The binder covered a surface of helix, strand and loop on a nuclear transport factor 2 family protein from a Betaproteobacteria bacterium, where hydrophobic patches lay among charged side chains and exposed backbone.

Target sequence: MLVALLVVGCSRTDPEKALRAAVAEMESAVKARDNARLMNFLASDFSRSGAGGMTKDEARRTVGAVFLTNPNIYVNATIRELEFTGSEAKVRITVIAGGGSGIIPERAQSWDFNTRWRFEKDKWWIERAEWTELL

Starting nanobody, numbered sequentially along its chain: EVQLVESGGGLVQAGGSLRLSCAASGSGIIFLLMRWYRQAPGKQRELVASIYFGGDTDYVDSVKGRFTISRDNAENTLYLQMNSLKPEDTAVYYCWDYILNGGLHEYWGQGTQVTVSS

The two are predicted to dock like this:
């Protein structure tokens, strides 16, 4: 019992590496237009707060519509700030994305995402997000 | 650039009806999520109704059975049919659209006043 806890603890000692890997996997899911894989990073109680906010289910539907209408997506996610507090993290991410169906991209823009993550069940989950368009 | 213009507000007696419209200017618009919000004096803006890309709708409990959200994609217009109006429906009504148009953007209308007298 004690030996099993020590082995498990040793395999989970780098929360920053795990969180950076999670962001990379989300980027990969967007590139593949894999909505299910992307939504697996959102906590069940996920929300975008404020007017114009979204629940997880609303985010799933909206992203699904984006993937359906953009058969080709370019995305780059760059972590700008990363702050850990116990089992929580605040992560600011700049996202640049473009999409469309032709040779010349029809849709390109960037956002600044401020995200709040929770570590739970050996995984990082996004529980809260706010974003603004960058000009 | 897309602009949203609401219309159809006004003064109506309790039990009456109004139809709000929200016309989006521009071409090549794909509506991902469209909503009506309302804000009564001294209160926070609250969600009233949503319509999704696929056509599904959701409503706040206080308006279910009385209000109907709909859209006309050919006219780039969102509607809110409001029946059996009550004094507590008095508010400024705002449309909010999440749109693909050269990019992924959210837009707010400037609002239209609805006043329901007893």
């Amino acid at each position: 019992m004690l030996v099993a806890l020590l082995v498990v603890g040793c395999s989970r000692t780098d929360p920053e590496k795990a969180l950076r890997a999670a962001v990379a996997e989300m980027e990969s899911a967007v590139k593949a237009r894999d909505n299910a894989r992307l939504m697996n990073f959102l906590a069940s109680d996920f929300s975008r707060s404020g007017a114009g906010g979204m629940t997880k289910d609303e985010a799933r539907r909206t992203v699904g519509a984006v993937f359906l209408t953009n058969p080709n997506i370019y995305v780059n996610a760059t972590i700008r700030e990363l702050e850990f507090t116990g089992s929580e993290a605040k992560v600011r991410i700049t996202v640049i994305a473009g999409g469309g169906s032709g040779i010349i991209p029809e849709r390109a823009q960037s956002w600044d995402f401020n995200t709040r993550w929770r570590f739970e069940k050996d995984k990082w989950w996004i529980e809260r997000a706010e974003w603004t368009e960058l000009l | 650039e897309v602009q949203l213009v609401e219309s159809g507000g006004g003064l109506v007696q309790a039990g009456g009806s109004l139809r709000l419209s929200c016309a989006a200017s521009g071409s090549g618009i794909i509506f991902l999520l469209m909503r009506w919000y309302r804000q009564a004096p001294g209160k926070q803006r609250e969600l009233v109704a949503s319509i999704y890309f696929g056509g599904d709708t959701d409503y706040v409990d206080s308006v279910k059975g009385r209000f109907t959200i709909s859209r006309d994609n050919a006219e780039n217009t969102l509607y809110l049919q409001m029946n059996s109006l009550k004094p507590e429906d008095t508010a400024v009504y705002y449309c909010w659209d999440y749109i693909l148009n050269g990019g992924l953007h959210e837009y707010w209308g400037q609002g239209t006043q609805v006043t329901v007298s007893s």

CDR1 and CDR2 faced mainly the target's helical stretch from E58 to T69. Framework residues met the target loop at A51 and G52, and CDR3 reached target R48 and the strand residues Q109, W111 and E133. All structures, and all judgments of how a replacement affected binding, were computed rather than measured.

## L33R and Y52F

The first variant combined L33R in CDR1 with Y52F in CDR2, and computed binding fell steeply. Binder L33 had lightly touched target M54 and T62, while Y52 had hydrogen-bonded to target E58. The variant had no reliable pose, so either the charge beside a methionine or the missing hydroxyl could have been responsible.

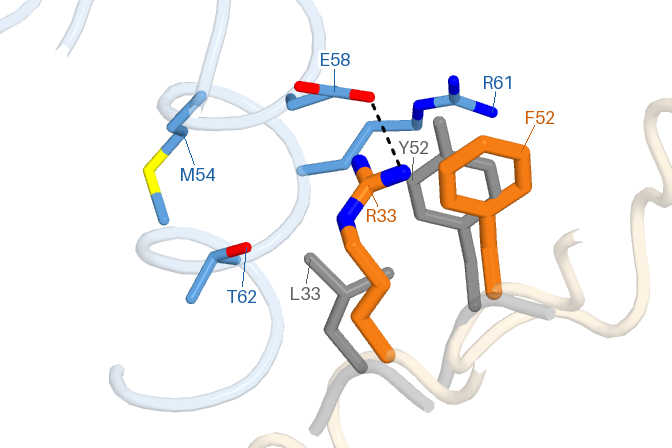
L33R and Y52F are shown with old side chains in gray, new ones in orange, and target M54, E58, R61 and T62 in blue. Each close-up shows one of several predicted models, with close polar atoms joined by dashes; the discussion ignores those that don't recur across predictions.

## L33E and F53S

Pairing L33E with F53S in CDR2 left the design far behind the start in the prediction. Binder F53 had rested on target A65, L68 and T69, a largely hydrophobic patch that serine would cover poorly. Position 33 again received a charge, but the pose was too uncertain to show what either replacement did.

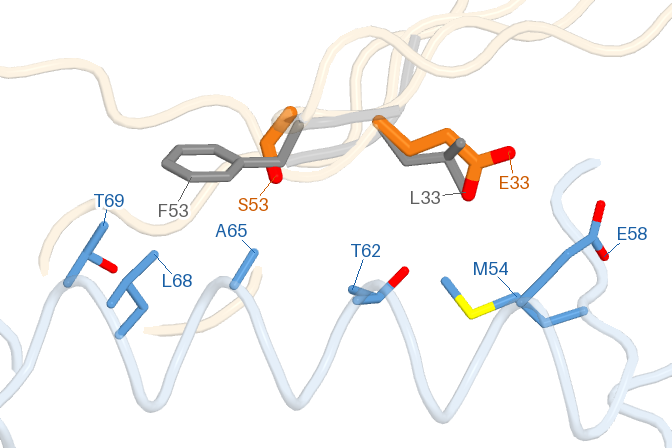
L33E and F53S are overlaid on the earlier pose, near target M54, T62, A65, L68 and T69.

## R35K and Y98R

With R35K in CDR1 and Y98R in CDR3, the modelled interaction became much weaker. Lysine kept the salt bridge to target E58 but lost arginine's hydrogen bond to the backbone of target G53. Binder R98 hydrogen-bonded to target T62, yet gave up tyrosine's contact with target M54 and approached target R48, a probable source of repulsion. Binder L32 and H105 also lost packing.

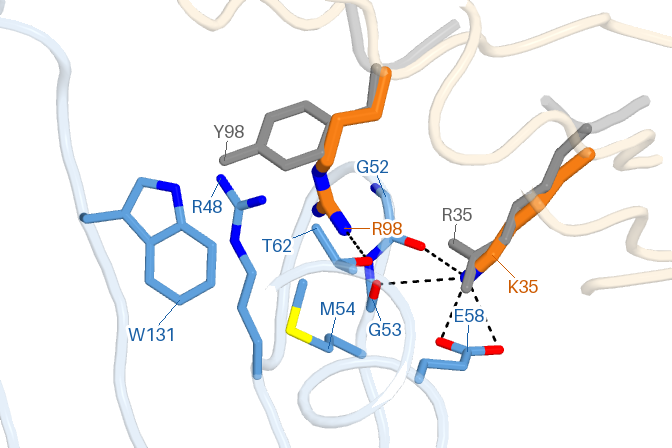
R35K and Y98R appear with target R48, G53, M54, E58 and T62.

## R35F, F53N and H105S

One replacement in each CDR, R35F, F53N and H105S, gave a variant that greatly underperformed the start in silico. It could not be placed confidently. Phenylalanine presumably forfeited the polar bonds of binder R35, while the other changes removed the ring on the target helix and the histidine bonded to target E133.

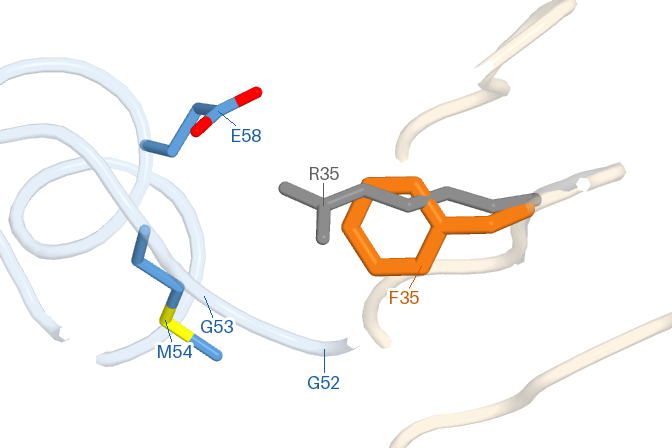
R35F is superimposed on the earlier pose beside target G52, G53, M54 and E58.

## S50N and Y52M

The CDR2 replacements S50N and Y52M left computed binding about level, and the start remained the running best. Methionine packed against target R61 but lost tyrosine's contacts with target E58. Binder N50 hydrogen-bonded to that glutamate, which serine had only grazed, and may have compensated. Some packing by binder L32, F53 and H105 also disappeared.

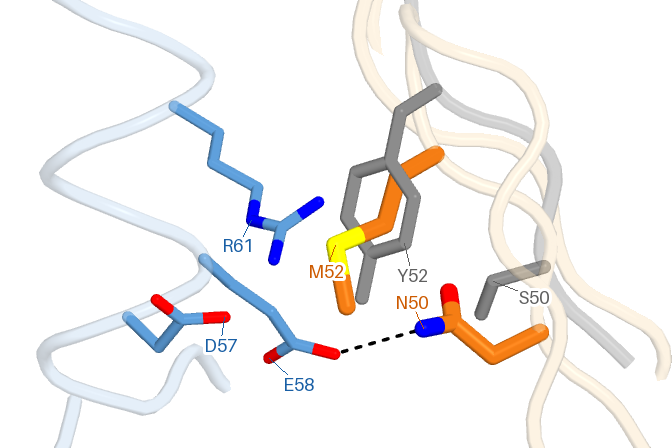
S50N and Y52M are drawn with target D57, E58 and R61.

## L100Q and G103V

In CDR3, L100Q and G103V together strengthened the modelled interaction, making this variant the running best. Both original residues had made only glancing contact. Glutamine now hydrogen-bonded to target N70, and valine supplied a side chain to pack against target R107 and Q109. Either gain, or both, may have outweighed the lost contact between binder L32 and target T62.

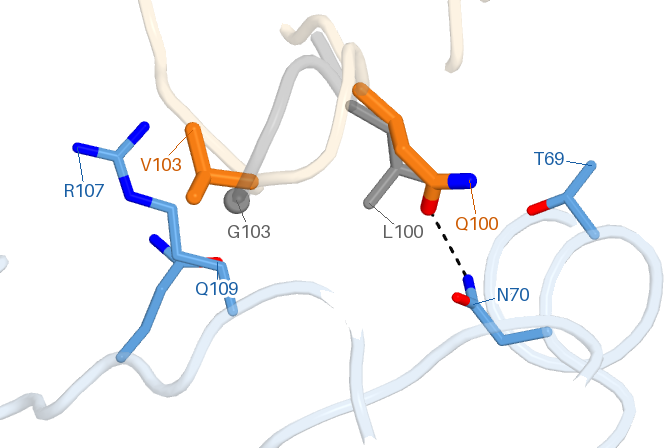
L100Q and G103V are shown with target T69, N70, R107 and Q109.

## R35Y and Y52W

Adding R35Y and Y52W to the new running best sent computed binding sharply down. No dependable pose emerged. Tyrosine could not reproduce the salt bridge from binder R35 to target E58, and tryptophan may have been too bulky where binder Y52 had lain against target E58 and R61.

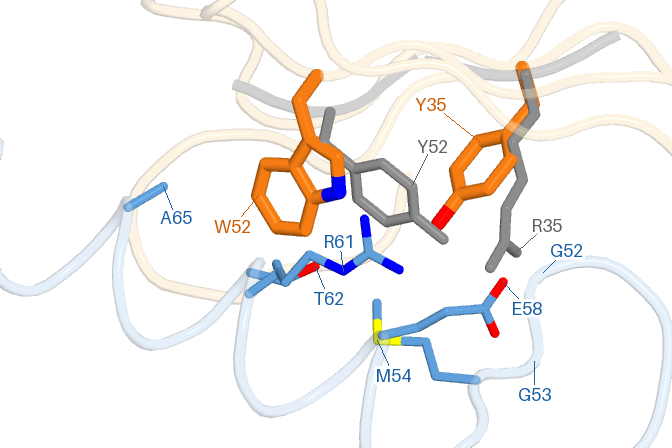
R35Y and Y52W are laid onto the earlier pose, near target G53, E58 and R61.

## Y98R and E106N

The CDR3 pair Y98R and E106N came out far behind in the prediction. Binder Y98 had packed against target T62, and E106 had formed a salt bridge with target R48. Although the pose was unresolved, removing an acid and adding a base near that arginine probably made the charges less complementary.

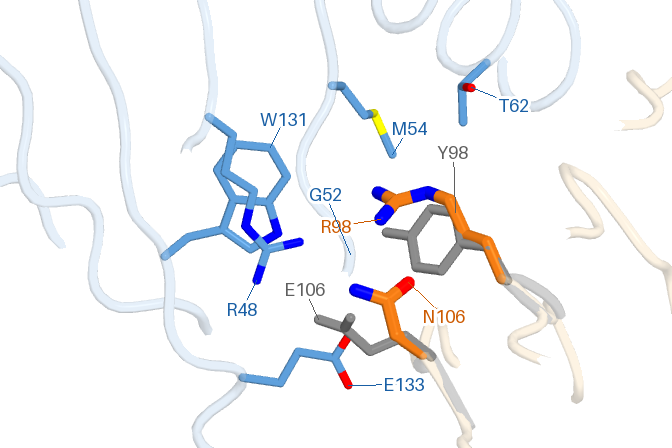
Y98R and E106N are overlaid on the earlier pose with target R48, M54, T62 and W131.

## D56W, W96M and E106Y

A variant carrying D56W in CDR2 with W96M and E106Y in CDR3 underperformed heavily in silico. Binder D56 and E106 had paired with target R61 and R48, respectively, and W96 had lain against target G52. Losing both acids was a plausible cause, though no trustworthy pose was available to support it.

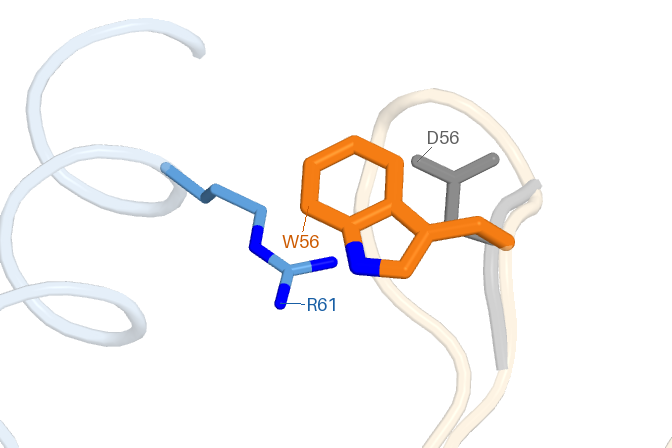
D56W is superimposed on the earlier pose beside target R61.

## R35E and L104M

After R35E in CDR1 and L104M in CDR3, the modelled interaction was far weaker. Binder L104 had packed against target V66 and W111, a role methionine might fill. The likelier problem, inferred without a reliable pose, was an acid at binder position 35 facing target E58.

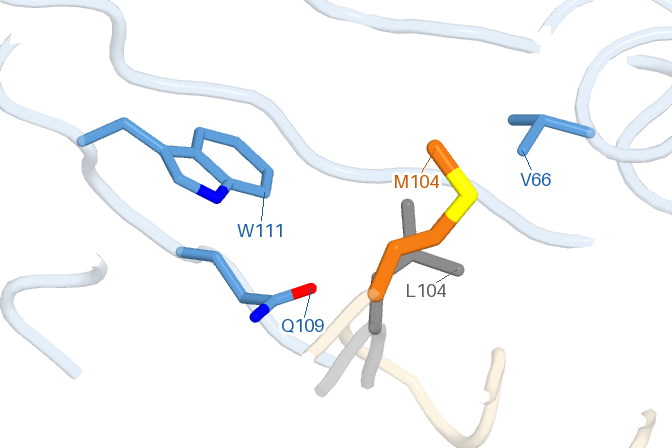
L104M is laid onto the earlier pose among target V66, Q109 and W111.

## Y52F and Y98I

Combining Y52F in CDR2 with Y98I in CDR3 raised computed binding, and both were carried forward. Phenylalanine still packed against target E58 and R61 without the hydrogen bond. Isoleucine only brushed target M54 and T62, where tyrosine had packed against the latter, and binder L32 lost its packing with target V66. These contacts did not explain the gain. The result did suggest that L33R had been the main liability in the first variant.

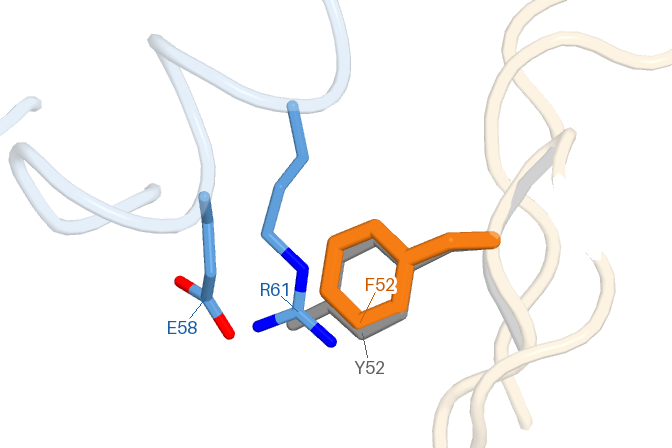
Y52F appears with target E58 and R61.

## F53A, L104V and E106Y

F53A in CDR2, with L104V and E106Y in CDR3, put the design far behind the running best in the prediction. Alanine scarcely reached target A65, whereas phenylalanine had covered both it and T69. Tyrosine lost the salt bridge to target R48. Valine preserved the backbone hydrogen bond to target Q109, so the other two replacements seemed more likely to be responsible.

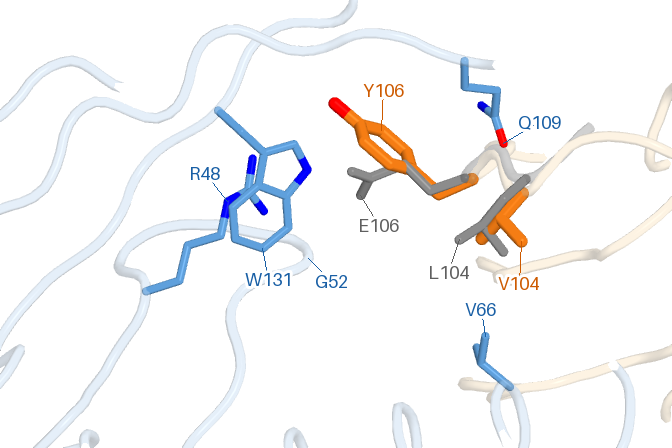
L104V and E106Y are drawn with target R48, V66, Q109 and W131.

## Q100S, L104S and E106W

The CDR3 replacements Q100S, L104S and E106W lowered computed binding greatly. Binder S100 lost glutamine's hydrogen bonds to target T69 and N70, probably for lack of reach, and position 104 lost its backbone bond to target Q109. Tryptophan packed against target R48 and W131 but offered no salt bridge. A new hydrogen bond from binder H105 to target Q109 apparently could not offset these losses.

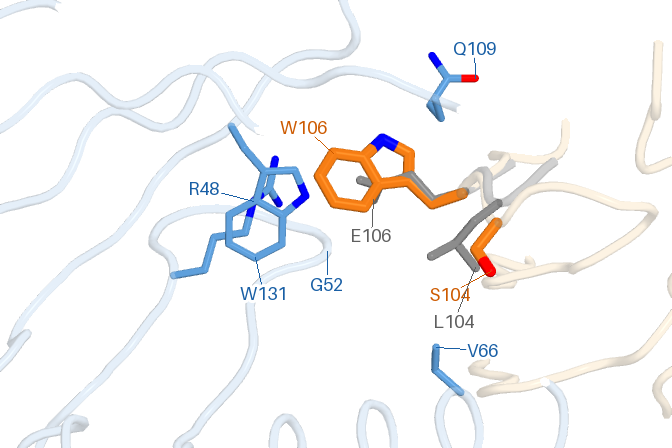
L104S and E106W are shown with target R48, V66, Q109 and W131.

## G102L and L104Y

With G102L and L104Y in CDR3, the variant underperformed in silico. Leucine, like glycine before it, only grazed target R107. Tyrosine kept the backbone bond to target Q109, packed against target V66 and hydrogen-bonded to target N70. These added contacts left the decline unexplained.

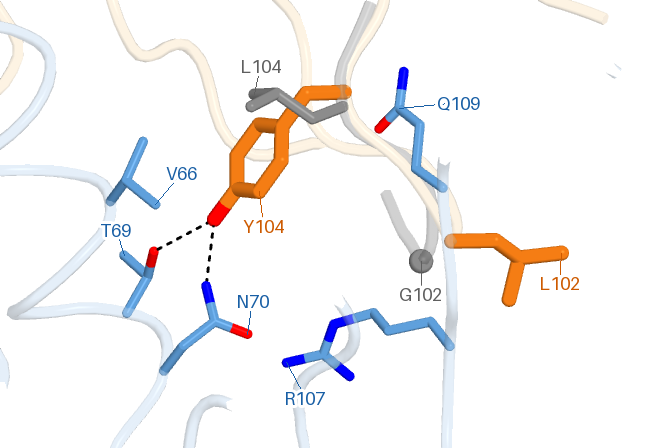
G102L and L104Y appear with target V66, N70, R107 and Q109.

## I29L, L104I and H105R

I29L in CDR1, together with L104I and H105R in CDR3, came out ahead in the prediction and gave a new running best. Position 29 had no stable target contact before or after. Isoleucine retained the backbone bond to target Q109 and added hydrophobic packing against target V66. Arginine stayed against target E133 and turned histidine's hydrogen bond into a salt bridge. That charge pairing plausibly helped, although no replacement was tested alone.

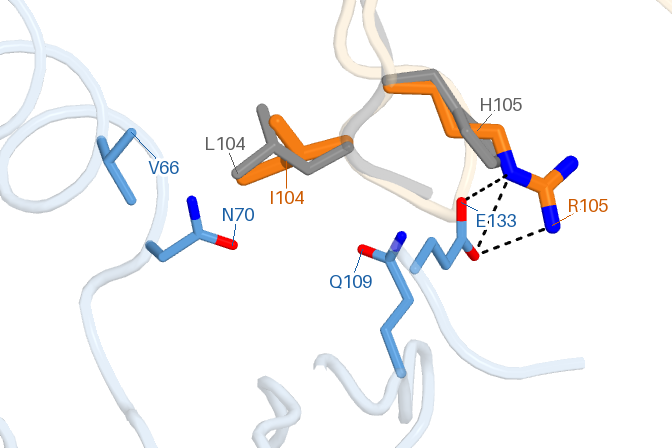
L104I and H105R are drawn with target V66, N70, Q109 and E133.

## L33Y and R105K

Introducing L33Y in CDR1 and R105K in CDR3 weakened the modelled interaction. Where leucine had made little contact, tyrosine packed against target M54 and E58 and hydrogen-bonded to the latter. Lysine still touched target E133 but lost the salt bridge, and binder E106 lost a hydrogen bond to target W131. These losses may have outweighed both the new contacts and the relief of a close approach between binder D58 and the like-charged target E58.

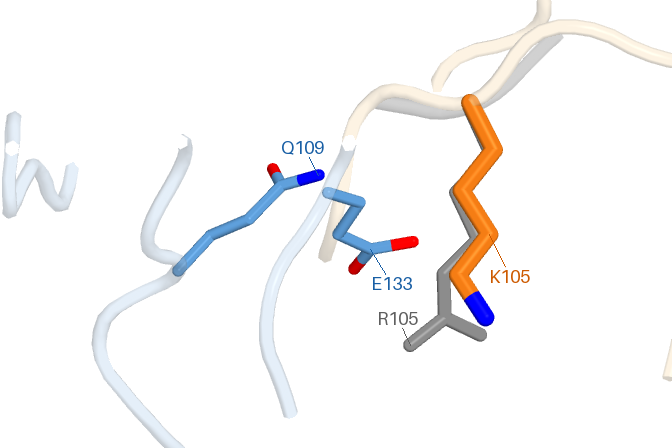
R105K is shown with target Q109 and E133.

## What the predictions favored

The best design carried I29L, Y52F, Y98I, L100Q, G103V, L104I and H105R, and it far outperformed the start in silico, with a confidently predicted interface.

Final sequence: EVQLVESGGGLVQAGGSLRLSCAASGSGLIFLLMRWYRQAPGKQRELVASIFFGGDTDYVDSVKGRFTISRDNAENTLYLQMNSLKPEDTAVYYCWDIIQNGVIREYWGQGTQVTVSS

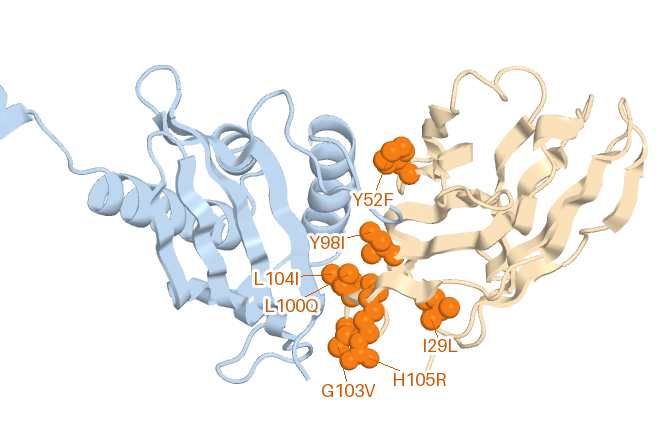
The whole final complex is shown with the target in pale blue, the binder in pale orange and the side chains that differ from the start as orange spheres.

Because replacements were always combined, the preferences at individual positions remained inferences. The predictions chiefly favored matched charges, with binder R35 against target E58 and the G53 backbone, binder E106 against target R48, and binder R105 against target E133. A CDR2 aspartate, D56 at the start and D58 at the end, paired with target R61.

Around these pairs, the models favored aromatic rings at binder positions 52 and 53 on the target helix, glutamine at 100 to reach target T69 and N70, and valine at 103 against target Q109. Position 104 suited an aliphatic residue, with isoleucine touching target V66 while its backbone bonded to target Q109. Binder Y37, W96 and W108 covered the target loop at A51 and G52, and binder L32 rested on target A65.

Every variant that replaced binder R35, F53 or E106, or put a charge at 33 or 98, fell far behind computationally. Extra contacts from bulky aromatics at 33, 104 or 106 did not bring their variants ahead. The predictions favored keeping the salt bridges and the ring at 53, using arginine over lysine at 35 and 105, and adding compact packing and well-placed polar groups along CDR3.